Substitutions in a minibinder against a restriction modification specificity protein

The target is a type I restriction modification DNA specificity domain-containing protein from Actinomycetota.

Target sequence: MGCRASYVPLGEIAKFESGGTPSKKNKRYWDGSIPWISAKTLVGDTVYESDLAITKEGLEAGSKLAPKGSLLLLTRGSGLFKRIPLAIAGKEVAFNQDIKCVNSAAKGISNRYLFYALTSLEPSISAMLETTGIGAGKLATDRLKALPVPVLDEAARDKVTHFADCIYRKIHLNTKLNGYLAA

Starting minibinder sequence: GDKDERKRLRLRRNLLNIFLQKIIRNLFEVFAKTDGDDDDAFKELERKVVKDLRDFFERHPEFKDFFKALAEEIEEIFKEFLKDDDDDDD

Structure prediction before any mutation:
């Protein structure tokens, strides 16, 4: 049987979670072991580290944990005018209020597939960009949840994910072997 | 200096991200239009990818060796994915 894409609103197949910023006045919340991702440090296709890190107490007080493999999407800030930052959490991290953590909530749709599907939709996501009253960029959560996402049949999802994984794996290996990870 | 090299590598990473986004978009277009078993569609995708890399070479000769190595690796991935070497025009 031929594979035909069906399109499903992102909000029907994914769960969205907002991050937060624990009080910076409380030193017990900072300089811990949990990287705390912000617009500044959401770079590349996979994120592992940040310039700031919080403690477990800081996490409980005012942030959110993204498990390894979660998708992280910048939804507010001036950085959106340059590109739409989307990355995979390469390890367990926390994140601020400008970032949405997105995880598949649909059986048979992996986070890796969802990452590539959203990557393929970058023009559509960019087209929904708004400007706030203070001039910052914003991707409204309601619009993101309404975004039509291609849901290929299972065999095609596996094929496209495998192909993309091969390309991304080669890129990561070459970047690591060439040594220099510029910030 | 060290600051200049970090800026250069950041530019290369940004260009790579743009390129990867384009590959992934084209890949989904192929799968959306076919049943995922159309070797001619994948060969056309490979030609588009090679053309894009050539365009990057022309615009960014300072990264020529990087994009050339990437092109060779991507060609190997397409070859493995297609698994059809009897119709190659070598």
């Amino acid at each position: 049987m031929g594979c035909r894409a069906s399109y499903v609103p992102l909000g029907e197949i994914a769960k969205f979670e907002s991050g937060g910023t624990p009080s910076k006045k409380n030193k017990r919340y900072w300089d811990g072991s949990i990287p705390w991702i912000s617009a500044k440090t959401l770079v590349g296709d996979t994120v592992y580290e940040s310039d700031l890190a919080i403690t477990k107490e800081g996490l409980e007080a005012g942030s959110k944990l993204a498990p390894k493999g979660s998708l992280l999407l910048l939804t507010r800030g001036s950085g959106l005018f340059k590109r739409i930052p989307l990355a995979i959490a390469g390890k367990e991290v926390a994140f601020n209020q400008d970032i949405k953590c997105v995880n598949s909530a649909a059986k048979g749709i992996s986070n890796r597939y969802l990452f590539y599907a959203l990557t393929s939709l970058e023009p559509s996501i960019s087209a929904m960009l708004e400007t706030t009253g203070i001039g910052a960029g914003k991707l409204a959560t309601d619009r993101l949840k309404a975004l039509p996402v291609p849901v290929l049949d299972e065999a095609a999802r596996d094929k496209v994910t495998h192909f993309a994984d091969c390309i991304y794996r080669k890129i990561h290996l070459n970047t690591k072997l060439n040594g220099y990870l510029a910030a | 200096g060290d600051k200049d090299e970090r800026k250069r590598l950041r530019l290369r990473r940004n260009l790579l991200n743009i390129f990867l986004q384009k590959i992934i978009r084209n890949l989904f277009e192929v799968f959306a239009k076919t049943d995922g078993d159309d070797d001619d569609a994948f060969k056309e995708l490979e030609r588009k990818v090679v053309k894009d890399l050539r365009d990057f070479f022309e615009r960014h000769p300072e990264f020529k060796d990087f994009f050339k190595a990437l092109a060779e690796e991507i060609e190997e991935i397409f070859k493995e994915f297609l698994k059809d070497d009897d119709d190659d025009d070598d």

All structures and outcomes here are computed predictions rather than laboratory measurements.

The first variant changes arginine 13 to asparagine in the binder's first helix. Predicted affinity stays about the same, and the starting design remains the current lead. Arg13 only grazes target Val43, and Asn13 only grazes target Thr175, so neither appears to contribute much in this setting.

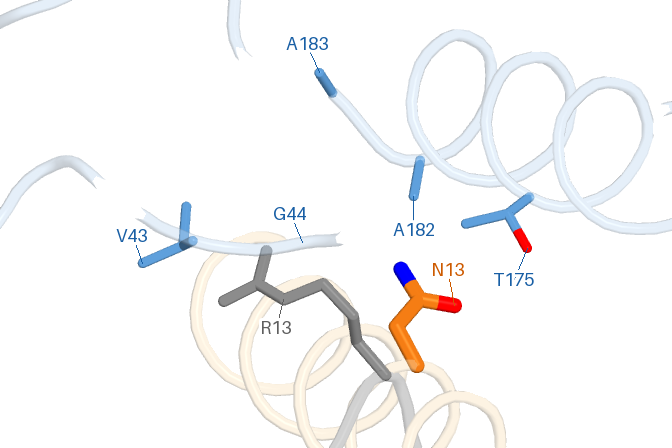
Arginine 13 to asparagine, with the old side chain in gray, the new one in orange and target residues, including Val43 and Thr175, in blue. In every panel, a dashed line is a polar contact in that particular model; only those that persist from model to model count as bonds in the text.

Changing aspartate 35 to lysine, in the loop after the binder's first helix, raises predicted affinity. Asp35 lies against target Gly2 and Cys3, whereas Lys35 touches only Gly2. Elsewhere, binder Leu16, Leu45 and Phe66 gain contacts with target Leu181, Phe163 and Leu177, respectively. The benefit may come from the reversed charge or this added hydrophobic packing. Lys35 is carried forward in the current lead.

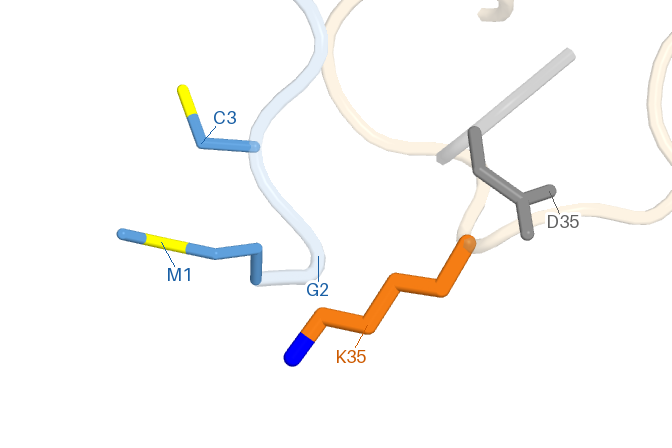
Aspartate 35 to lysine, beside target Met1, Gly2 and Cys3.

With alanine 69 to phenylalanine in the binder's third helix, predicted affinity falls. Ala69 sits against target Lys176 and Leu177, while the much larger ring meets Asn174, Thr175, Asn178 and Tyr180. Binder Leu45 loses target Phe163 and binder Phe81 loses target His162, suggesting that making room for the ring disturbs packing elsewhere.

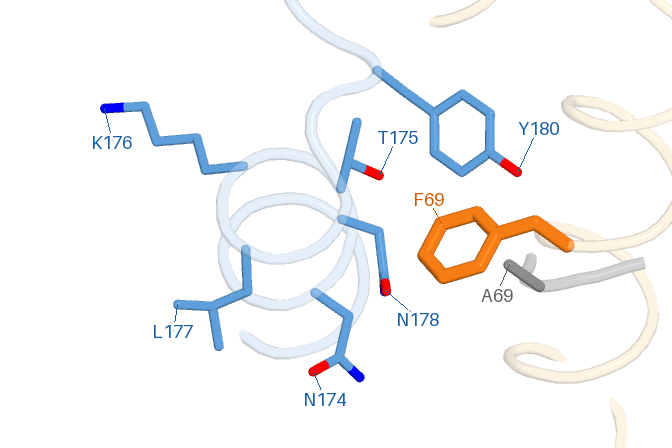
Alanine 69 to phenylalanine, near target Asn174, Leu177 and Tyr180.

Glutamine 21 to valine, in the binder's first helix, leaves predicted affinity essentially unchanged and is not kept. Gln21 rests on target Thr119, but the shorter valine only brushes target Ile171. The binder shifts, losing packing through its Leu16 and Leu20 while its Arg10 gains a backbone hydrogen bond to target Asn178. These changes may offset each other.

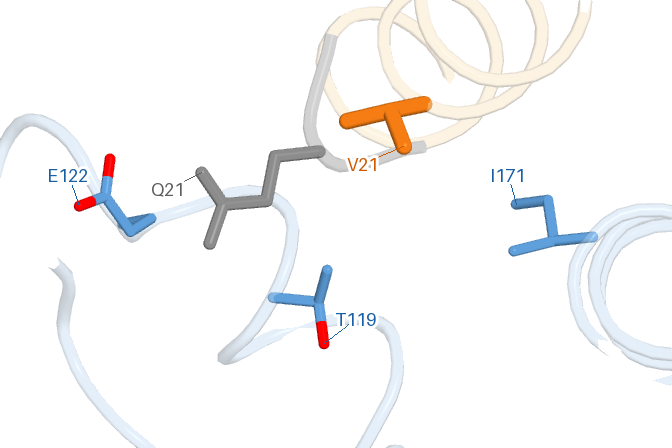
Glutamine 21 to valine, with target Thr119, Glu122 and Ile171.

The next variant changes phenylalanine 31 to tyrosine in the same helix, and predicted affinity drops. Phe31 contacts target Lys159 and Val160, whereas Tyr31 contacts Leu152, Ala156 and Val160. These nonpolar side chains offer no hydrogen bond to the added hydroxyl, which may make it costly to take out of water.

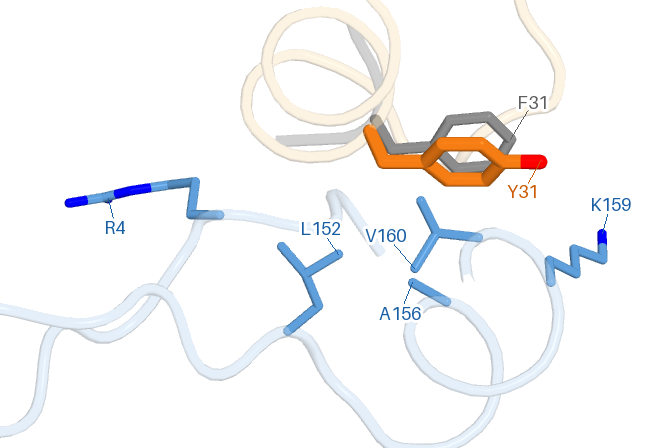
Phenylalanine 31 to tyrosine, among target Leu152, Ala156, Lys159 and Val160.

Back in the binder's loop, lysine 35 to arginine lowers predicted affinity. Arg35 trades the contact with target Gly2 for a salt bridge to target Asp153, and the hydrophobic contacts that arrived with Lys35 disappear. Since both side chains are positive, charge alone seems unlikely to explain lysine's advantage.

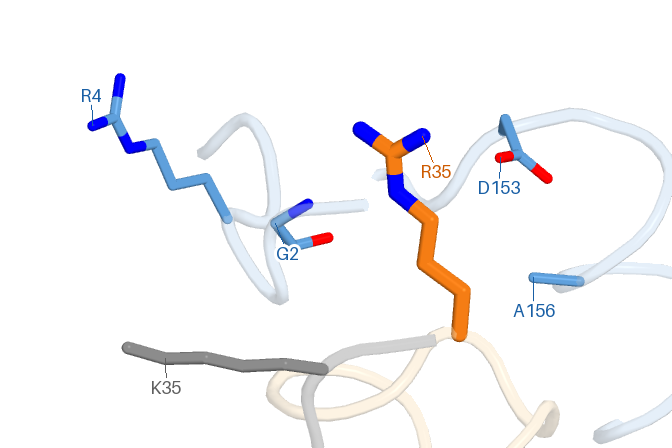
Lysine 35 to arginine near target Gly2 and Asp153, with the old binder laid onto the new pose.

Leucine 9 to tyrosine, early in the binder's first helix, brings a fall in predicted affinity. Leu9 touches target Leu181 and Ala182, but Tyr9 keeps only Ala182, and binder Leu16 also parts from target Leu181. The flat, polar-tipped ring may fit this nonpolar spot less well than leucine.

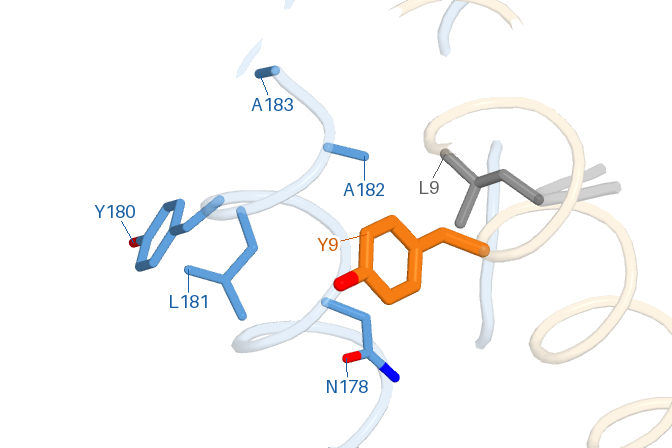
Leucine 9 to tyrosine, beside target Leu181 and Ala182.

Changing phenylalanine 78 to tyrosine in the binder's third helix makes little difference to predicted affinity, so the current lead stands. Either ring packs against target Phe163. The hydroxyl that is unfavorable at binder position 31 is tolerated here, perhaps because it can be accommodated while the ring keeps its partner.

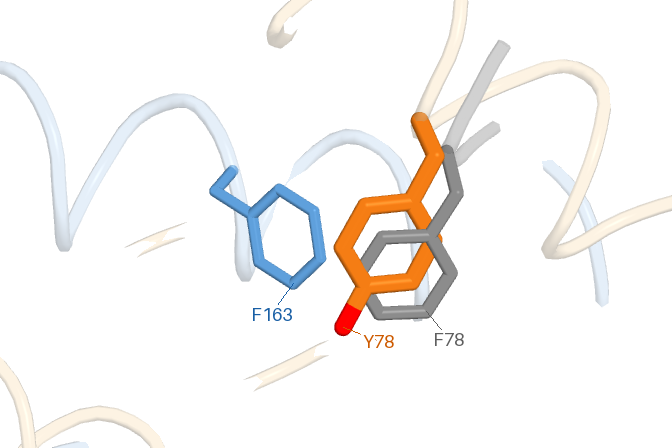
Phenylalanine 78 to tyrosine, with target Phe163.

For aspartate 65 to isoleucine, also in the third helix, predicted affinity falls sharply. Asp65 lies against target Tyr180, while Ile65 finds no lasting partner. Binder Leu45, Phe66 and Phe81 lose packing as well. Replacing a charge with a branched hydrophobic group may alter how the helix sits, although the contacts do not fully explain so large a loss.

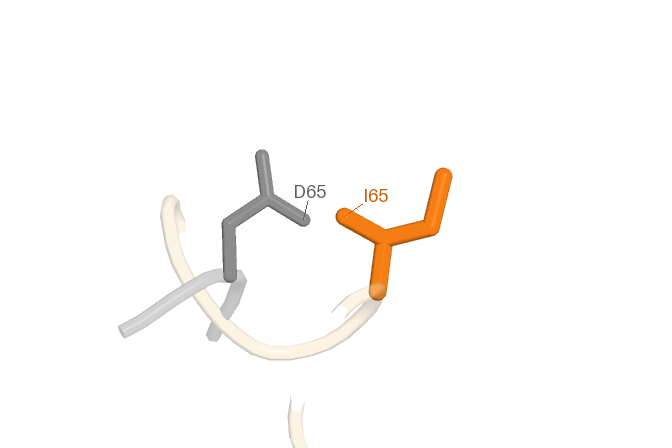
Aspartate 65 to isoleucine, with the old binder laid onto the new pose and no target residue near enough to draw.

Farther along that helix, isoleucine 77 to serine causes a large fall in predicted affinity. Ile77 fits against target Phe163, Cys166, Ile167 and Lys170, which line one face of a helix. Small, polar serine reaches only Ile167. It probably leaves a hydrophobic patch poorly covered, and new contacts from binder Glu76 and Glu80 to target Lys170 do not compensate.

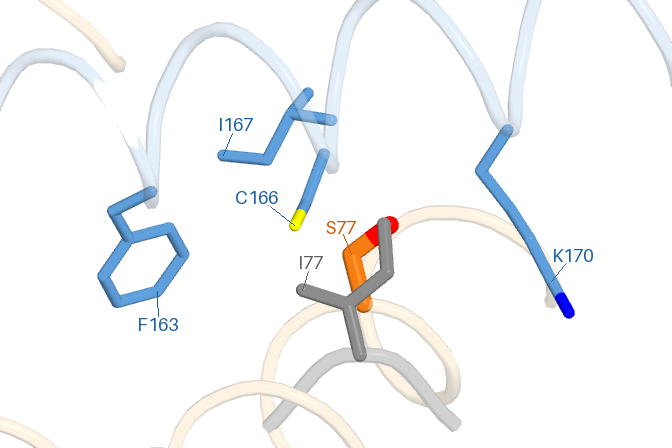
Isoleucine 77 to serine, facing target Phe163, Cys166, Ile167 and Lys170.

In the binder's second helix, phenylalanine 42 to leucine reduces predicted affinity. Phe42 touches target Phe163, whereas Leu42 makes no consistent contact, and binder Leu45 loses the same target ring. Leucine is still hydrophobic, so the position seems to depend on the reach or shape of the aromatic side chain.

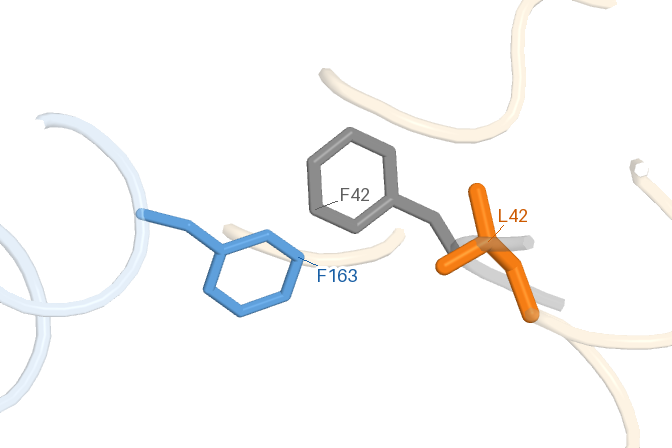
Phenylalanine 42 to leucine, with target Phe163.

Phenylalanine 31 to lysine, in the binder's first helix, leaves predicted affinity level and is not adopted. Contacts with target Lys159 and Val160 give way to packing against Leu152, and the binder moves, bringing its Arg10 and Arg13 to target Asn178 and Asn174. Unlike rigid tyrosine, lysine may be able to pack its carbon chain while turning its polar tip toward water, though the movement complicates the comparison.

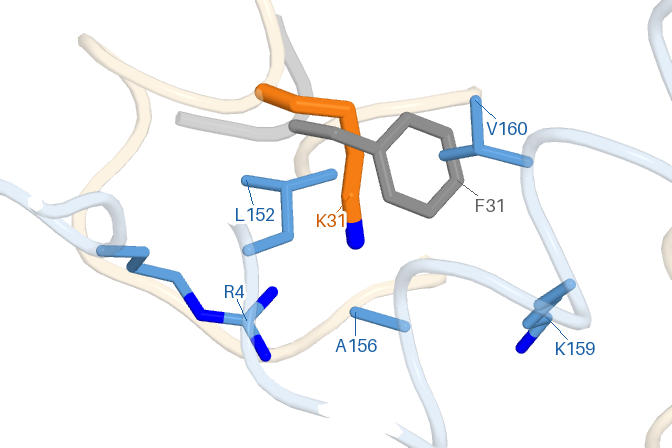
Phenylalanine 31 to lysine, near target Leu152, Lys159 and Val160.

When the substitution is isoleucine 77 to leucine, in the binder's third helix, predicted affinity falls. Leu77 retains target Phe163, Cys166 and Ile167 but loses Lys170, and the binder shifts. Because the two side chains are isomers, the difference probably reflects their branching rather than their size.

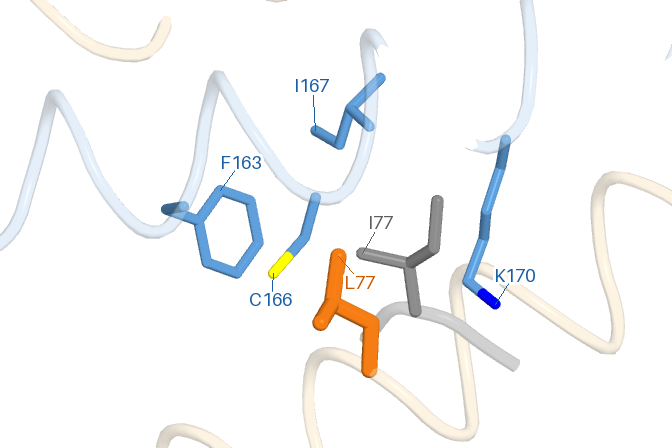
Isoleucine 77 to leucine, beside target Phe163, Cys166, Ile167 and Lys170.

Arginine 13 to methionine, in the binder's first helix, lowers predicted affinity. In the current lead, unlike the starting design, Arg13 lies against target Leu181 and hydrogen bonds to its backbone. Methionine's side chain cannot donate that bond and settles on target Thr175. This may explain why replacing arginine carries a cost now, when the earlier change to asparagine is neutral.

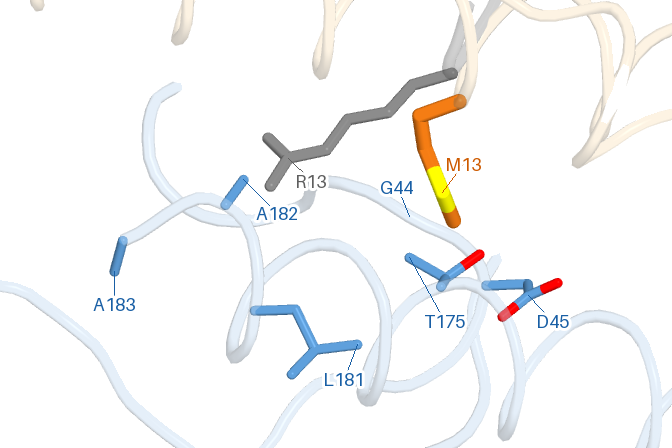
Arginine 13 to methionine, with target Thr175 and Leu181.

One helical turn away, asparagine 17 to threonine has no appreciable effect on predicted affinity. Neither side chain maintains contact with the target, consistent with a position that contributes little to the interface. The current lead keeps Asn17.

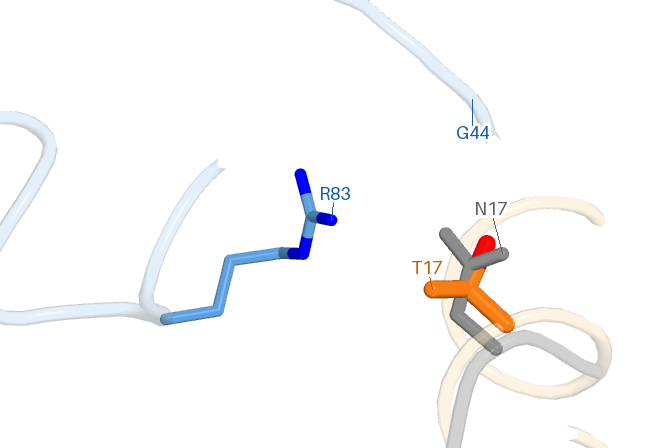
Asparagine 17 to threonine, with target Gly44 and Arg83.

With phenylalanine 28 to tyrosine in the binder's first helix, predicted affinity falls steeply. Phe28 occupies a pocket formed by target Tyr113, Tyr116, Ala117, Ser120, Pro150, Leu152 and Val160. Tyr28 adds hydrogen bonds to the backbone of target Tyr113 and Ala117 but loses Leu152, while binder Ile24 loses target Ser120. The new bonds apparently cannot repay the cost of fitting a hydroxyl into a snug, largely nonpolar pocket.

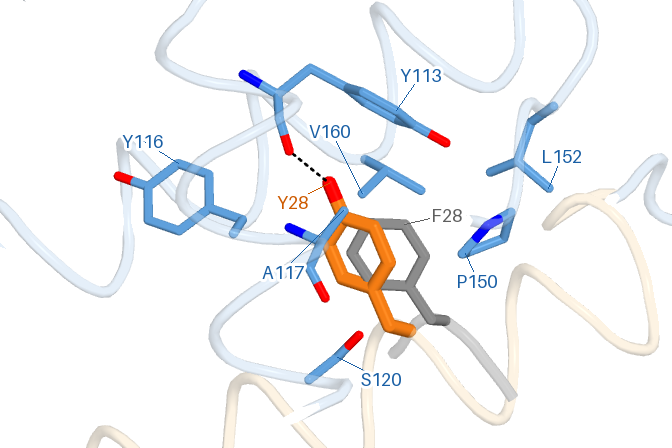
Phenylalanine 28 to tyrosine, among target Tyr113, Tyr116, Ala117 and Leu152.

Changing isoleucine 77 to methionine in the binder's third helix holds predicted affinity about steady, and Ile77 stays. Met77 preserves the contacts with target Phe163, Cys166, Ile167 and Lys170. Taken with serine and leucine, this suggests that the position needs a hydrophobic side chain able to span the whole patch, as flexible methionine can.

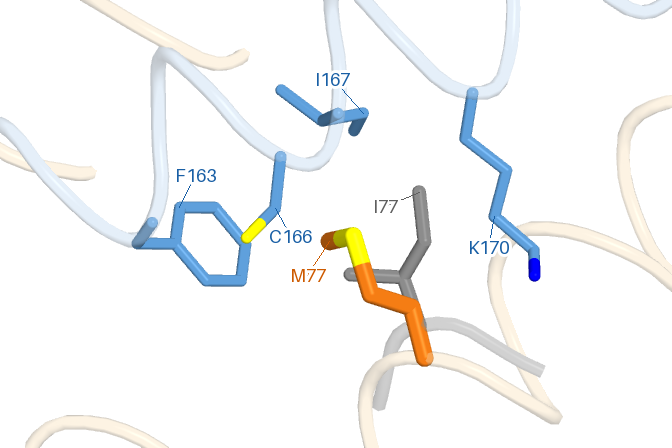
Isoleucine 77 to methionine, facing target Phe163, Cys166, Ile167 and Lys170.

With aspartate 38 to histidine in the binder's second helix, predicted affinity rises. Asp38 forms a salt bridge with target Arg4 and touches target Lys159. His38 gives up the bridge and rests against target Ala155 and Lys159, where its ring may offer a better packing surface. Binder Leu20 also gains target Ile171 while some other contacts lapse, so the cause may not be purely local. His38 is carried forward.

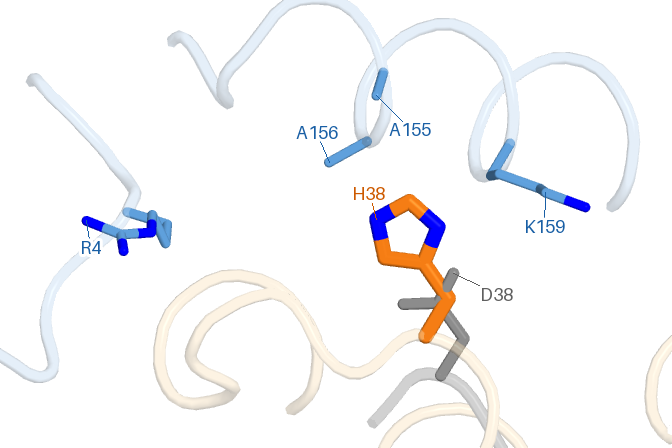
Aspartate 38 to histidine, near target Arg4, Ala155 and Lys159.

The best design overall combines aspartate 35 to lysine with aspartate 38 to histidine. Its predicted affinity is far above that of the starting design, and its interface is modelled with confidence.

Final minibinder sequence: GDKDERKRLRLRRNLLNIFLQKIIRNLFEVFAKTKGDHDDAFKELERKVVKDLRDFFERHPEFKDFFKALAEEIEEIFKEFLKDDDDDDD

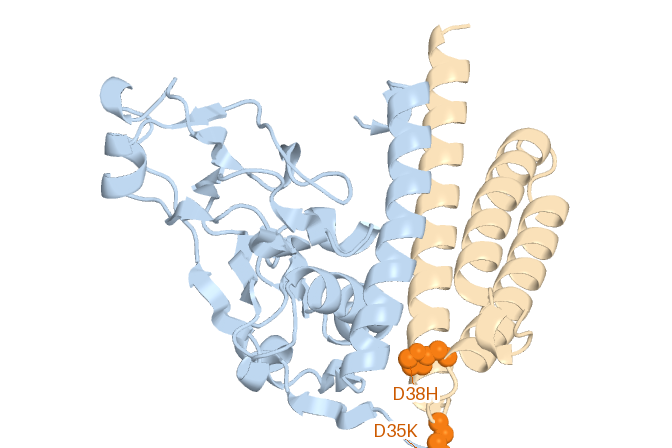
The whole final complex, with the target in pale blue, the binder in pale orange and the substituted Lys35 and His38 as orange spheres.

The predictions favor a binder that covers this target's helices with closely fitted hydrophobic side chains. Binder Phe28 fills the pocket around target Tyr116 and Val160, with binder Ile24 alongside, while binder Leu16, Leu20 and Leu70 cover target Ile171. Target Phe163 is surrounded by binder Leu27, Phe42, Leu45, Ile77, Phe78 and Phe81. Among the binder residues compared, phenylalanine is preferred at 28 and 42, isoleucine or methionine at 77, and either phenylalanine or tyrosine serves at 78. Around this core, the predictions favor lysine at 35 and histidine at 38, along with keeping Leu9, Arg13, Asp65 and the small Ala69.

The substitutions they disfavor most are tyrosine at 28, serine at 77 and isoleucine at 65, with lesser penalties for changes such as tyrosine at 31, arginine at 35 and leucine at 77. On this surface, an added hydrogen bond or salt bridge is not expected to improve affinity if it comes at the expense of the hydrophobic fit.